The target was a DUF3887 domain-containing protein from Prevotellaceae. Its binding site spanned a helix, neighbouring strands and the loops beside them, a surface that mixed charged side chains with aromatic and other nonpolar ones.

The target sequence: MKKISIKDILKGVVAVIAAATLSSCGEKTQSEKVIKDFIETYSIHKDYSNINFSKIDSTFYLKQKDIAKMLENKAIKQIYNSNYKFPAYKDGDKLIFIKVDYVAADGKKHTQTFYLDKDIKTVVAVKEN

The starting design, a 63-residue minibinder: MSKKDYEKFKKLYEEYRGMYVEYKTLEEFLAYLVKKAEKKGAKDGYEYLKNLPEKELEAFVDQ

Co-folded model of the target and the binder:
């Protein structure tokens, strides 16, 4: 009879704890972190104040042509003029979306809708409202 | 609103709902477009939108 090592048991326990921890953080909290990190990394302003997030929601209705229109927007091109490559997207993919209000470092208010992948890891598109 | 006008705007809403997720109904989306038209100088935003051909209406939405 093969002994199960303590190391193998600990690996299993760690995996379960990590999964439970991710679930307990909630999709909204994870979305907020992804969006804050994105703004701090890729916005020409780098900083913000008075940030407020809407209720999180999802859609299957975004099309590639809609994303193209969003990303061709003058304000978005100016604000996110960086090395970020927006990921490939297929029509009908589930996206998580959240509306964000904030004041940029230049004192201007922005309302933007962020579209995230279903795993809440990547910004797929940003719409200036 | 006539049935013809309703179907025109319903088709438009279904086309754009993924981009305009903040508007949960056709009525909310149409109110937004009326306001946009009036901000751009239309005296009656609804009449302006009603009288646009489909291609020009789509171009207006995309502005």
């Amino acid at each position: 009879m093969k002994k199960i090592s303590i190391k193998d048991i600990l690996k299993g326990v760690v995996a379960v704890i990590a999964a439970a921890t991710l679930s307990s953080c909630g999709e909204k909290t994870q979305s907020e972190k992804v969006i804050k990190d994105f703004i701090e990394t890729y916005s020409i302003h780098k900083d913000y104040s008075n940030i407020n997030f809407s209720k999180i929601d999802s859609t299957f209705y975004l099309k590639q042509k809609d994303i193209a229109k969003m990303l061709e927007n003058k304000a978005i091109k100016q604000i996110y003029n960086s090395n970020y490559k927006f990921p490939a997207y297929k029509d009908g993919d589930k996206l998580i979306f959240i509306k964000v209000d904030y004041v940029a470092a230049d004192g201007k208010k922005h309302t933007q809708t962020f579209y995230l992948d279903k795993d809440i890891k990547t910004v797929v598109a940003v719409k200036e409202n | 609103m006539s049935k013809k006008d309703y179907e025109k705007f319903k088709k438009l809403y279904e086309e754009y709902r993924g981009m305009y997720v903040e508007y949960k109904t056709l009525e909310e989306f149409l109110a937004y477009l009326v306001k946009k038209a009036e901000k751009k100088g239309a005296k009656d935003g609804y009449e302006y939108l009603k009288n646009l051909p489909e291609k020009e209406l789509e171009a207006f939405v995309d502005q």

Every structure and outcome here was computed, and nothing was measured.

The starting binder used the end of its first helix and the following loop. Its Met19 rested against target Asp66 and Met70, with backbone hydrogen bonds to Tyr115 and Lys127, while its Val21 lay on target Thr59 and Phe97. Salt bridges surrounded this patch. Each mutant was compared with the incumbent, the best design up to that point.

The first mutant changed glycine 18 to serine, methionine 19 to glutamine, tyrosine 23 to phenylalanine and aspartate 62 to asparagine. Predicted binding was far weaker, and no reliable complex emerged. Glutamine put a polar amide where methionine had met target Met70, and asparagine removed the charge that had paired with target Lys69. Either could have contributed.

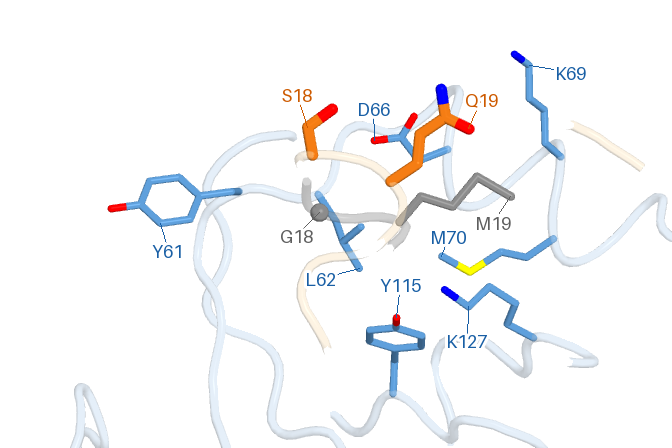
Methionine 19 to glutamine and glycine 18 to serine near target Met70 and Tyr115, with old side chains gray, new ones orange and target residues blue. Only one of the repeated predictions is pictured each time, with dashes for its possible hydrogen bonds; the discussion ignores those that don't recur across predictions.

Next, glutamate 14 went to serine, glutamate 15 to aspartate, arginine 17 to histidine and glycine 18 to lysine, all in the first helix. This was a much poorer predicted binder, with no dependable placement on the target. Binder Glu15 had paired with target Lys65 and Arg17 had leaned on target Tyr61, so shorter replacements may have fallen short. Lysine also added bulk where glycine's backbone had bonded to target Tyr115.

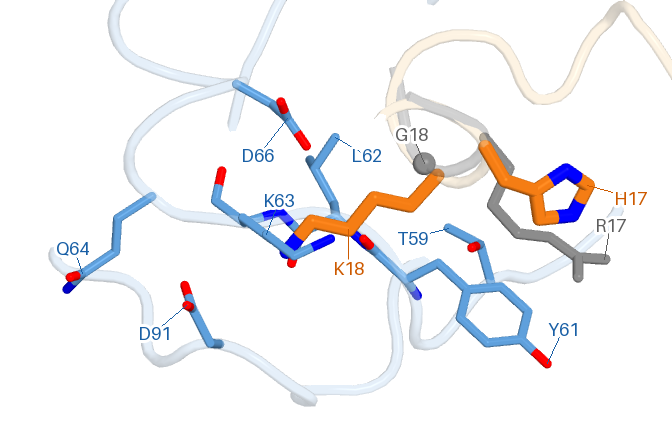
Glycine 18 to lysine and arginine 17 to histidine, overlaid on the earlier pose near target Tyr61 and Leu62.

A third mutant combined glutamate 15 to lysine, glycine 18 to serine, methionine 19 to glutamine and aspartate 62 to asparagine. It underperformed badly in silico and found no convincing pose. The acidic partners of target Lys65 and Lys69 were gone and position 19 was again polar, so the cause could not be narrowed to one edit.

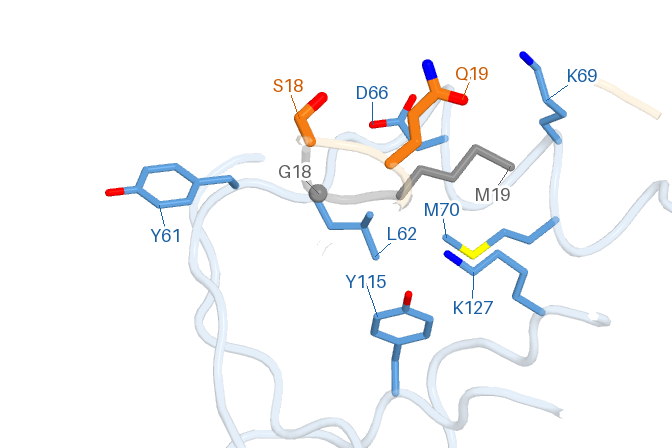
Methionine 19 to glutamine and glycine 18 to serine beside target Asp66, Met70 and Tyr115.

Changing methionine 19 to phenylalanine and valine 21 to proline was predicted to improve binding greatly, and this mutant became the incumbent. Binder Phe19 kept methionine's contacts and backbone hydrogen bonds while also packing against target Lys69 and Lys127. A broad, flat ring suits the nonpolar stems of lysines as well as a methionine.

In the loop, binder Pro21 still lay on target Thr59 and Phe97 and now reached Tyr115. Proline stacks well against aromatic rings and may also have stiffened the loop. Binder Glu22 gained a salt bridge to target Lys99. Both edits were carried forward, with their separate shares of the gain unknown.

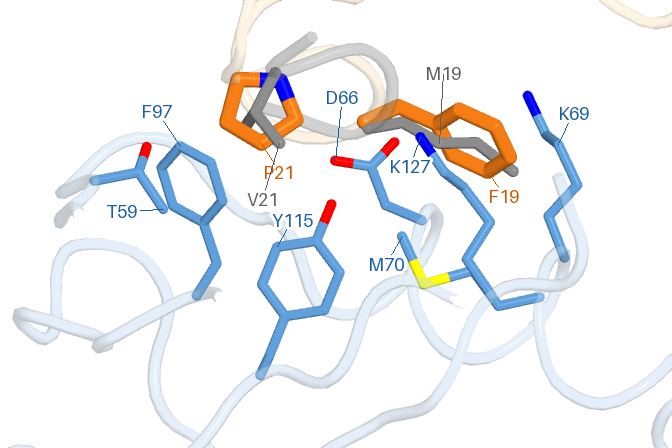
Methionine 19 to phenylalanine and valine 21 to proline among target Met70, Phe97, Tyr115 and Lys127.

Arginine 17 to glutamate, together with tyrosine 20 to aspartate, was predicted to diminish binding sharply, leaving no trustworthy complex. Binder Arg17 had rested on target Tyr61, whereas Tyr20 had only grazed target Lys127. Two new negative charges near Phe19 may have been costly to shield from water, or may have disturbed the turn out of the helix.

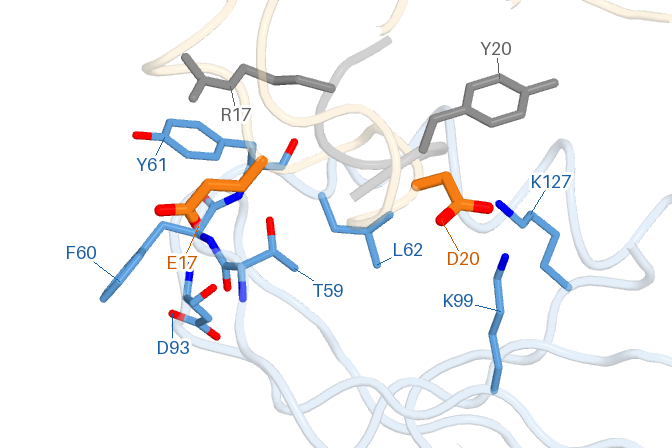
Arginine 17 to glutamate and tyrosine 20 to aspartate, superimposed on the earlier pose near target Tyr61 and Lys127.

The next mutant took glutamate 14 to tryptophan, glycine 18 to leucine, phenylalanine 19 to aspartate and lysine 24 to phenylalanine. Its predicted binding was much weaker, and its position on the target was unresolved. Aspartate replaced a well-packed ring with a negative charge beside target Asp66, a plausible source of repulsion. The binder also gave up the lysine that had paired with target Asp57.

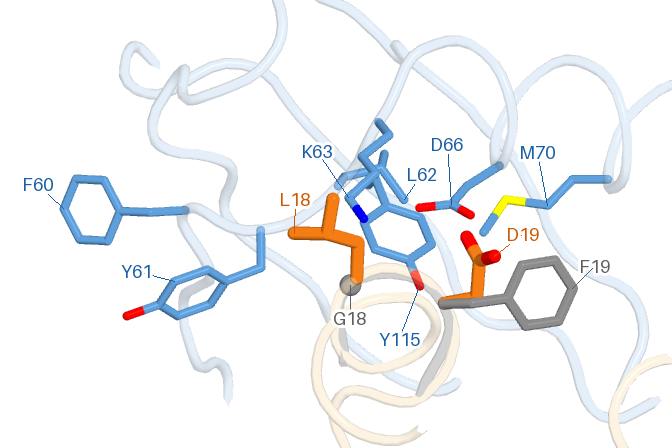
Phenylalanine 19 to aspartate and glycine 18 to leucine, placed on the earlier pose near target Asp66 and Met70.

Glycine 18 to serine, proline 21 to aspartate, lysine 24 to serine and glutamate 38 to lysine made a far poorer predicted binder, without a credible docked structure. Aspartate was probably ill suited to the aromatic surface of target Phe97 and Tyr115, and serine at 24 could not form a salt bridge with target Asp57. Binder Glu38, in the second helix, had made no consistent contact.

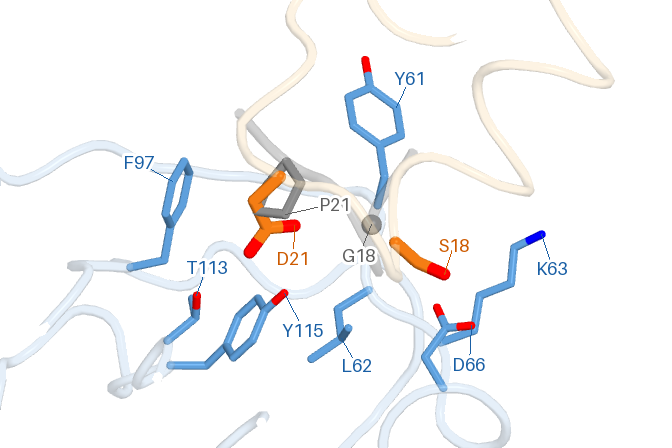
Proline 21 to aspartate and glycine 18 to serine, set on the earlier pose near target Phe97 and Tyr115.

Another mutant changed glutamate 14 to leucine, glutamate 15 to lysine, proline 21 to leucine and lysine 24 to asparagine. These edits were predicted to impair binding severely, and no pose could be trusted. Leucine kept position 21 nonpolar but lacked proline's compact ring and backbone restraint. The charge pairings with target Lys65 and Asp57 were removed too, so shape was only one possible explanation.

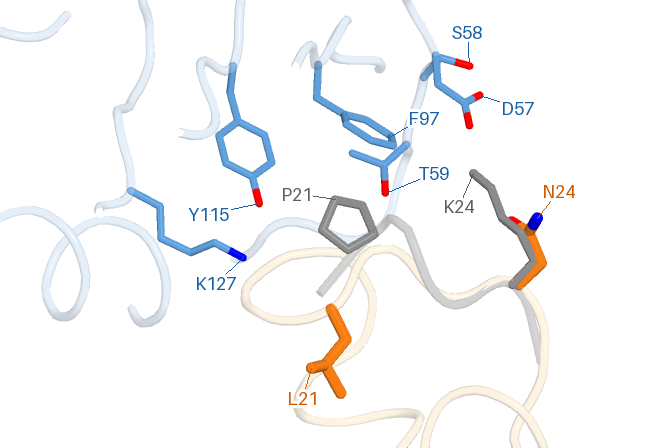
Proline 21 to leucine and lysine 24 to asparagine, overlaid on the earlier pose near target Phe97 and Asp57.

With glutamate 14 to isoleucine, glutamate 15 to isoleucine, phenylalanine 19 to leucine and glutamate 22 to valine, predicted binding was far weaker. The binder docked in a shifted position. Its Leu19 touched target Leu62 and Asp66, without the ring's contacts to Lys69, Met70 and Lys127 or its backbone hydrogen bonds. Binder Pro21 slid from target Thr59 and Tyr115 toward Thr113, and the salt bridges from positions 15 and 22 vanished. New contacts, including binder Ile15 on target Tyr61 and Arg17 with target Asp57, apparently did not compensate.

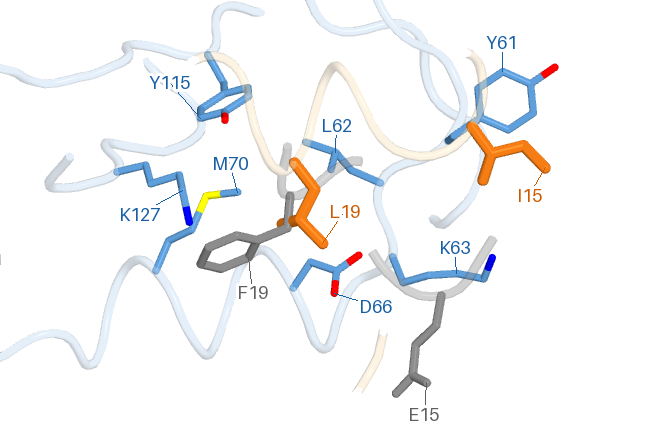
Phenylalanine 19 to leucine and glutamate 15 to isoleucine near target Tyr61, Leu62 and Asp66.

Glutamate 14 to leucine with tyrosine 20 to phenylalanine left predicted binding essentially unchanged, and the incumbent stayed. Before and after, binder position 14 merely brushed target Lys63 and position 20 brushed Lys127. Neither the glutamate's charge nor the tyrosine's hydroxyl appeared to matter much.

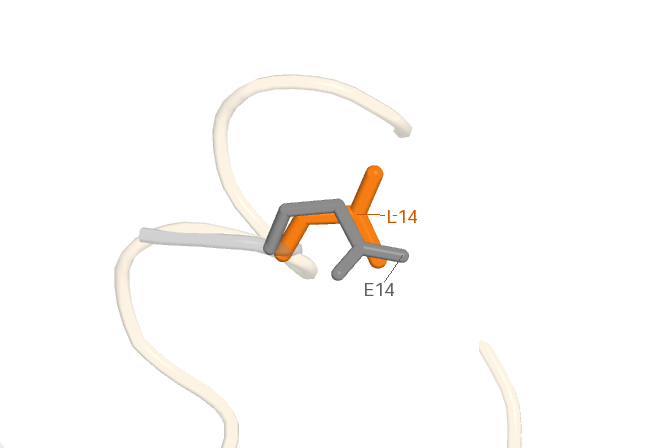
Glutamate 14 to leucine, with no target residue near enough to draw.

The following mutant carried glutamate 15 to lysine, phenylalanine 19 to leucine, proline 21 to valine and aspartate 44 to asparagine. It underperformed by a wide margin in silico. The pose moved again, with binder Leu19 on target Leu62 and Asp66, and Val21 on target Phe97 and Thr113. Binder Lys24 left target Asp57 and ended up near Lys99, setting two positive charges close together. Position 44 made no lasting contact in either form.

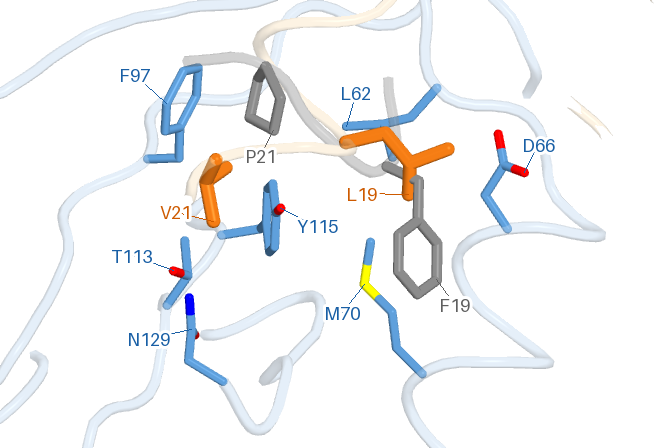
Phenylalanine 19 to leucine and proline 21 to valine near target Leu62, Asp66 and Phe97.

Tyrosine 16 to leucine and phenylalanine 19 to valine were together predicted to diminish binding greatly. Binder Tyr16 had only skimmed target Lys69, and leucine made no regular contact. Binder Val19 settled on target Leu62 and Asp66, while Pro21 again left target Thr59 and Tyr115. The recurring shift suggested that smaller branched side chains at 19 could not hold the arrangement that phenylalanine did.

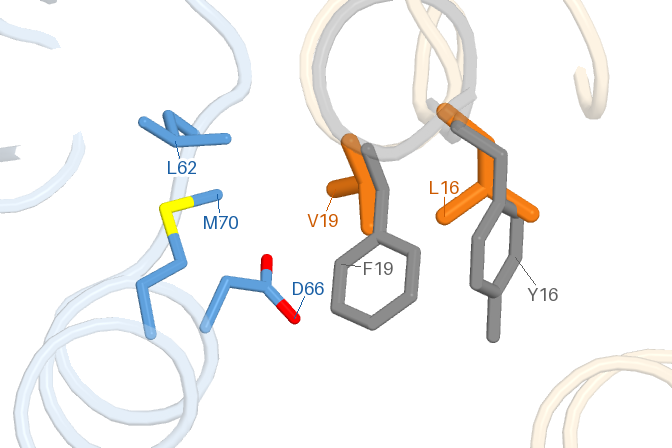
Phenylalanine 19 to valine and tyrosine 16 to leucine near target Leu62, Asp66 and Met70, with the old binder laid onto the new pose.

Pairing glutamate 15 to lysine with phenylalanine 19 to valine gave a poorer predicted binder. In another shifted pose, binder Lys15 lay on target Tyr61 and Val19 packed only against target Leu62. Position 19 did keep its backbone hydrogen bond to target Lys127, and binder Pro21 gained one to Lys99, which may have limited the damage.

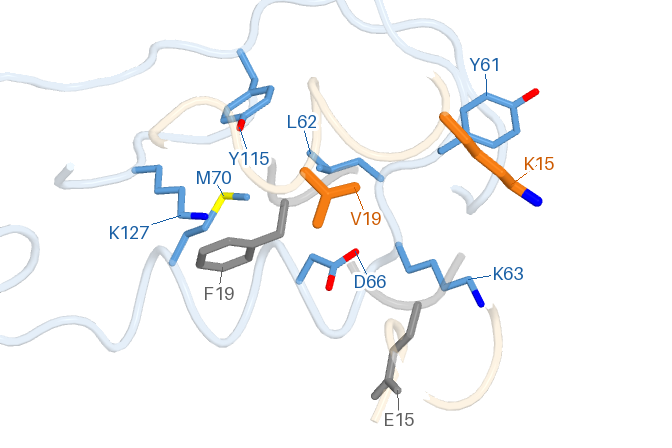
Phenylalanine 19 to valine and glutamate 15 to lysine near target Tyr61, Leu62 and Lys127.

Then came lysine 3 to glutamate, glutamate 15 to lysine, glycine 18 to serine and lysine 39 to arginine. This mutant outperformed the incumbent in silico and replaced it, carrying all four edits forward. Binder Arg39, in the second helix, hydrogen-bonded to the backbone of target Asn129, perhaps helped by arginine's long reach and multiple donors. Binder Tyr20 now packed against target Lys127, and Glu22 against target Phe97 and Lys99.

There were losses too. The salt bridges from binder positions 15 and 22 to target Lys65 and Lys99 went, as did Arg17's contact with target Tyr61 and the backbone hydrogen bonds to target Tyr115. Binder Ser18 only lightly touched target Tyr61 and Leu62, and Glu3 had no persistent contact. No single edit could be credited, but Lys15 and Ser18, both seen in weaker mutants, were evidently tolerable in this setting.

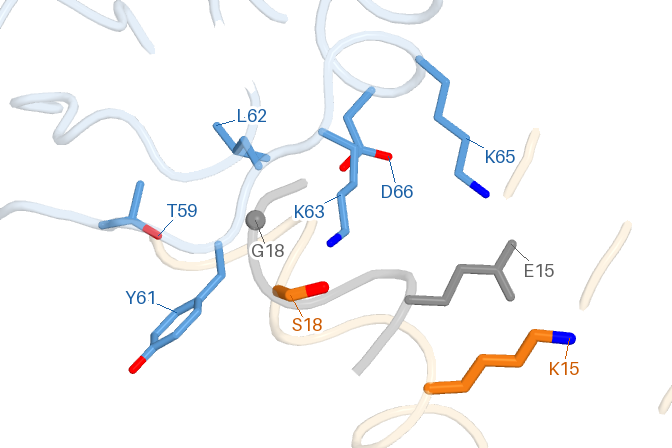
Glycine 18 to serine and glutamate 15 to lysine near target Tyr61, Leu62 and Lys65.

From there, tyrosine 13 went to tryptophan, serine 18 to glycine, phenylalanine 19 to leucine and glutamate 54 to aspartate. Predicted binding was much weaker. Binder Leu19 retained target Asp66 and the backbone bond to Lys127 but lost the packing against Lys69, Met70 and Lys127. Positions 13 and 54 had no steady target contact and glycine had served at 18 before, making the missing ring the likeliest cause.

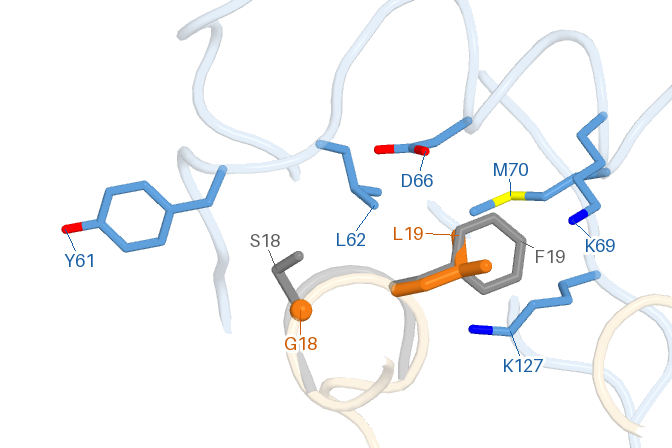
Phenylalanine 19 to leucine and serine 18 to glycine near target Leu62, Asp66 and Met70.

Phenylalanine 19 to glutamine, tyrosine 20 to aspartate, arginine 39 to threonine and aspartate 62 to tryptophan were predicted to impair binding heavily. No reliable complex was found. The edits removed both binder rings that had packed on target Lys127, the arginine that reached target Asn129 and the acid that paired with target Lys69.

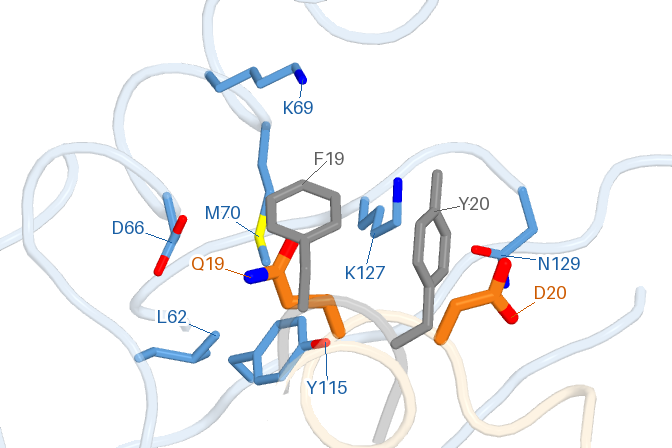
Phenylalanine 19 to glutamine and tyrosine 20 to aspartate near target Met70, Lys127 and Asn129.

Phenylalanine 19 to tyrosine with tyrosine 20 to aspartate also made a far poorer predicted binder, with no well-defined pose. The added hydroxyl may have fitted poorly near target Met70. However, every mutant carrying Asp20 lacked a reliable pose, so the aspartate alone might have been responsible, despite the nearby positive charge of target Lys127.

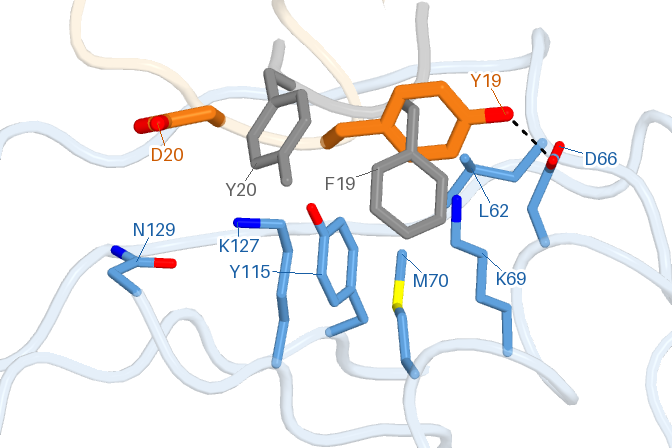
Phenylalanine 19 to tyrosine and tyrosine 20 to aspartate near target Asp66, Met70 and Lys127.

The best design overall carried Glu3, Lys15, Ser18, Phe19, Pro21 and Arg39. It was a far better predicted binder than the start, with a confidently modelled interface.

Its sequence: MSEKDYEKFKKLYEKYRSFYPEYKTLEEFLAYLVKKAERKGAKDGYEYLKNLPEKELEAFVDQ

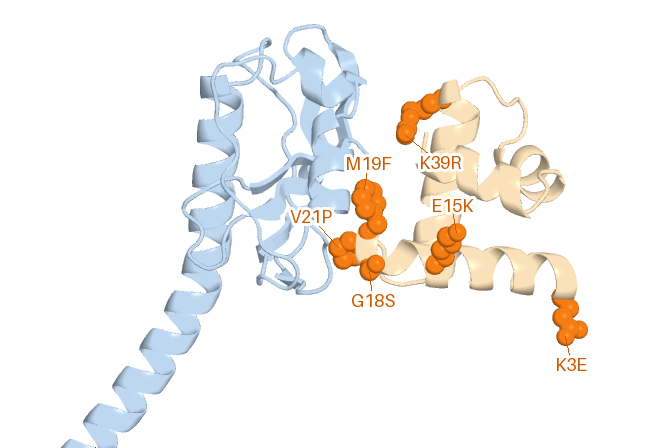
The final complex, with the target pale blue, the binder pale orange and side chains that differ from the start as orange spheres.

For this target, the predictions favored phenylalanine at binder position 19, packed against target Asp66, Lys69, Met70 and Lys127, and proline at 21, over target Thr59, Phe97 and Tyr115. Between them, they favored keeping an aromatic ring at 20. Polar contacts completed the modelled interface: binder Glu22 with target Thr113, Lys127 and Asn129, binder Lys24 with target Asp57, and binder Asp62 with target Lys69. Binder Tyr23, Tyr32 and Arg39 gathered around target Asn129.

The predictions disfavored mutants with small branched or polar side chains at 19, aspartate at 20, replacements for the proline at 21, or no positive charge at 24. Because edits always came in groups, these preferences remained inferences about a pattern of closely fitted rings bordered by complementary charges.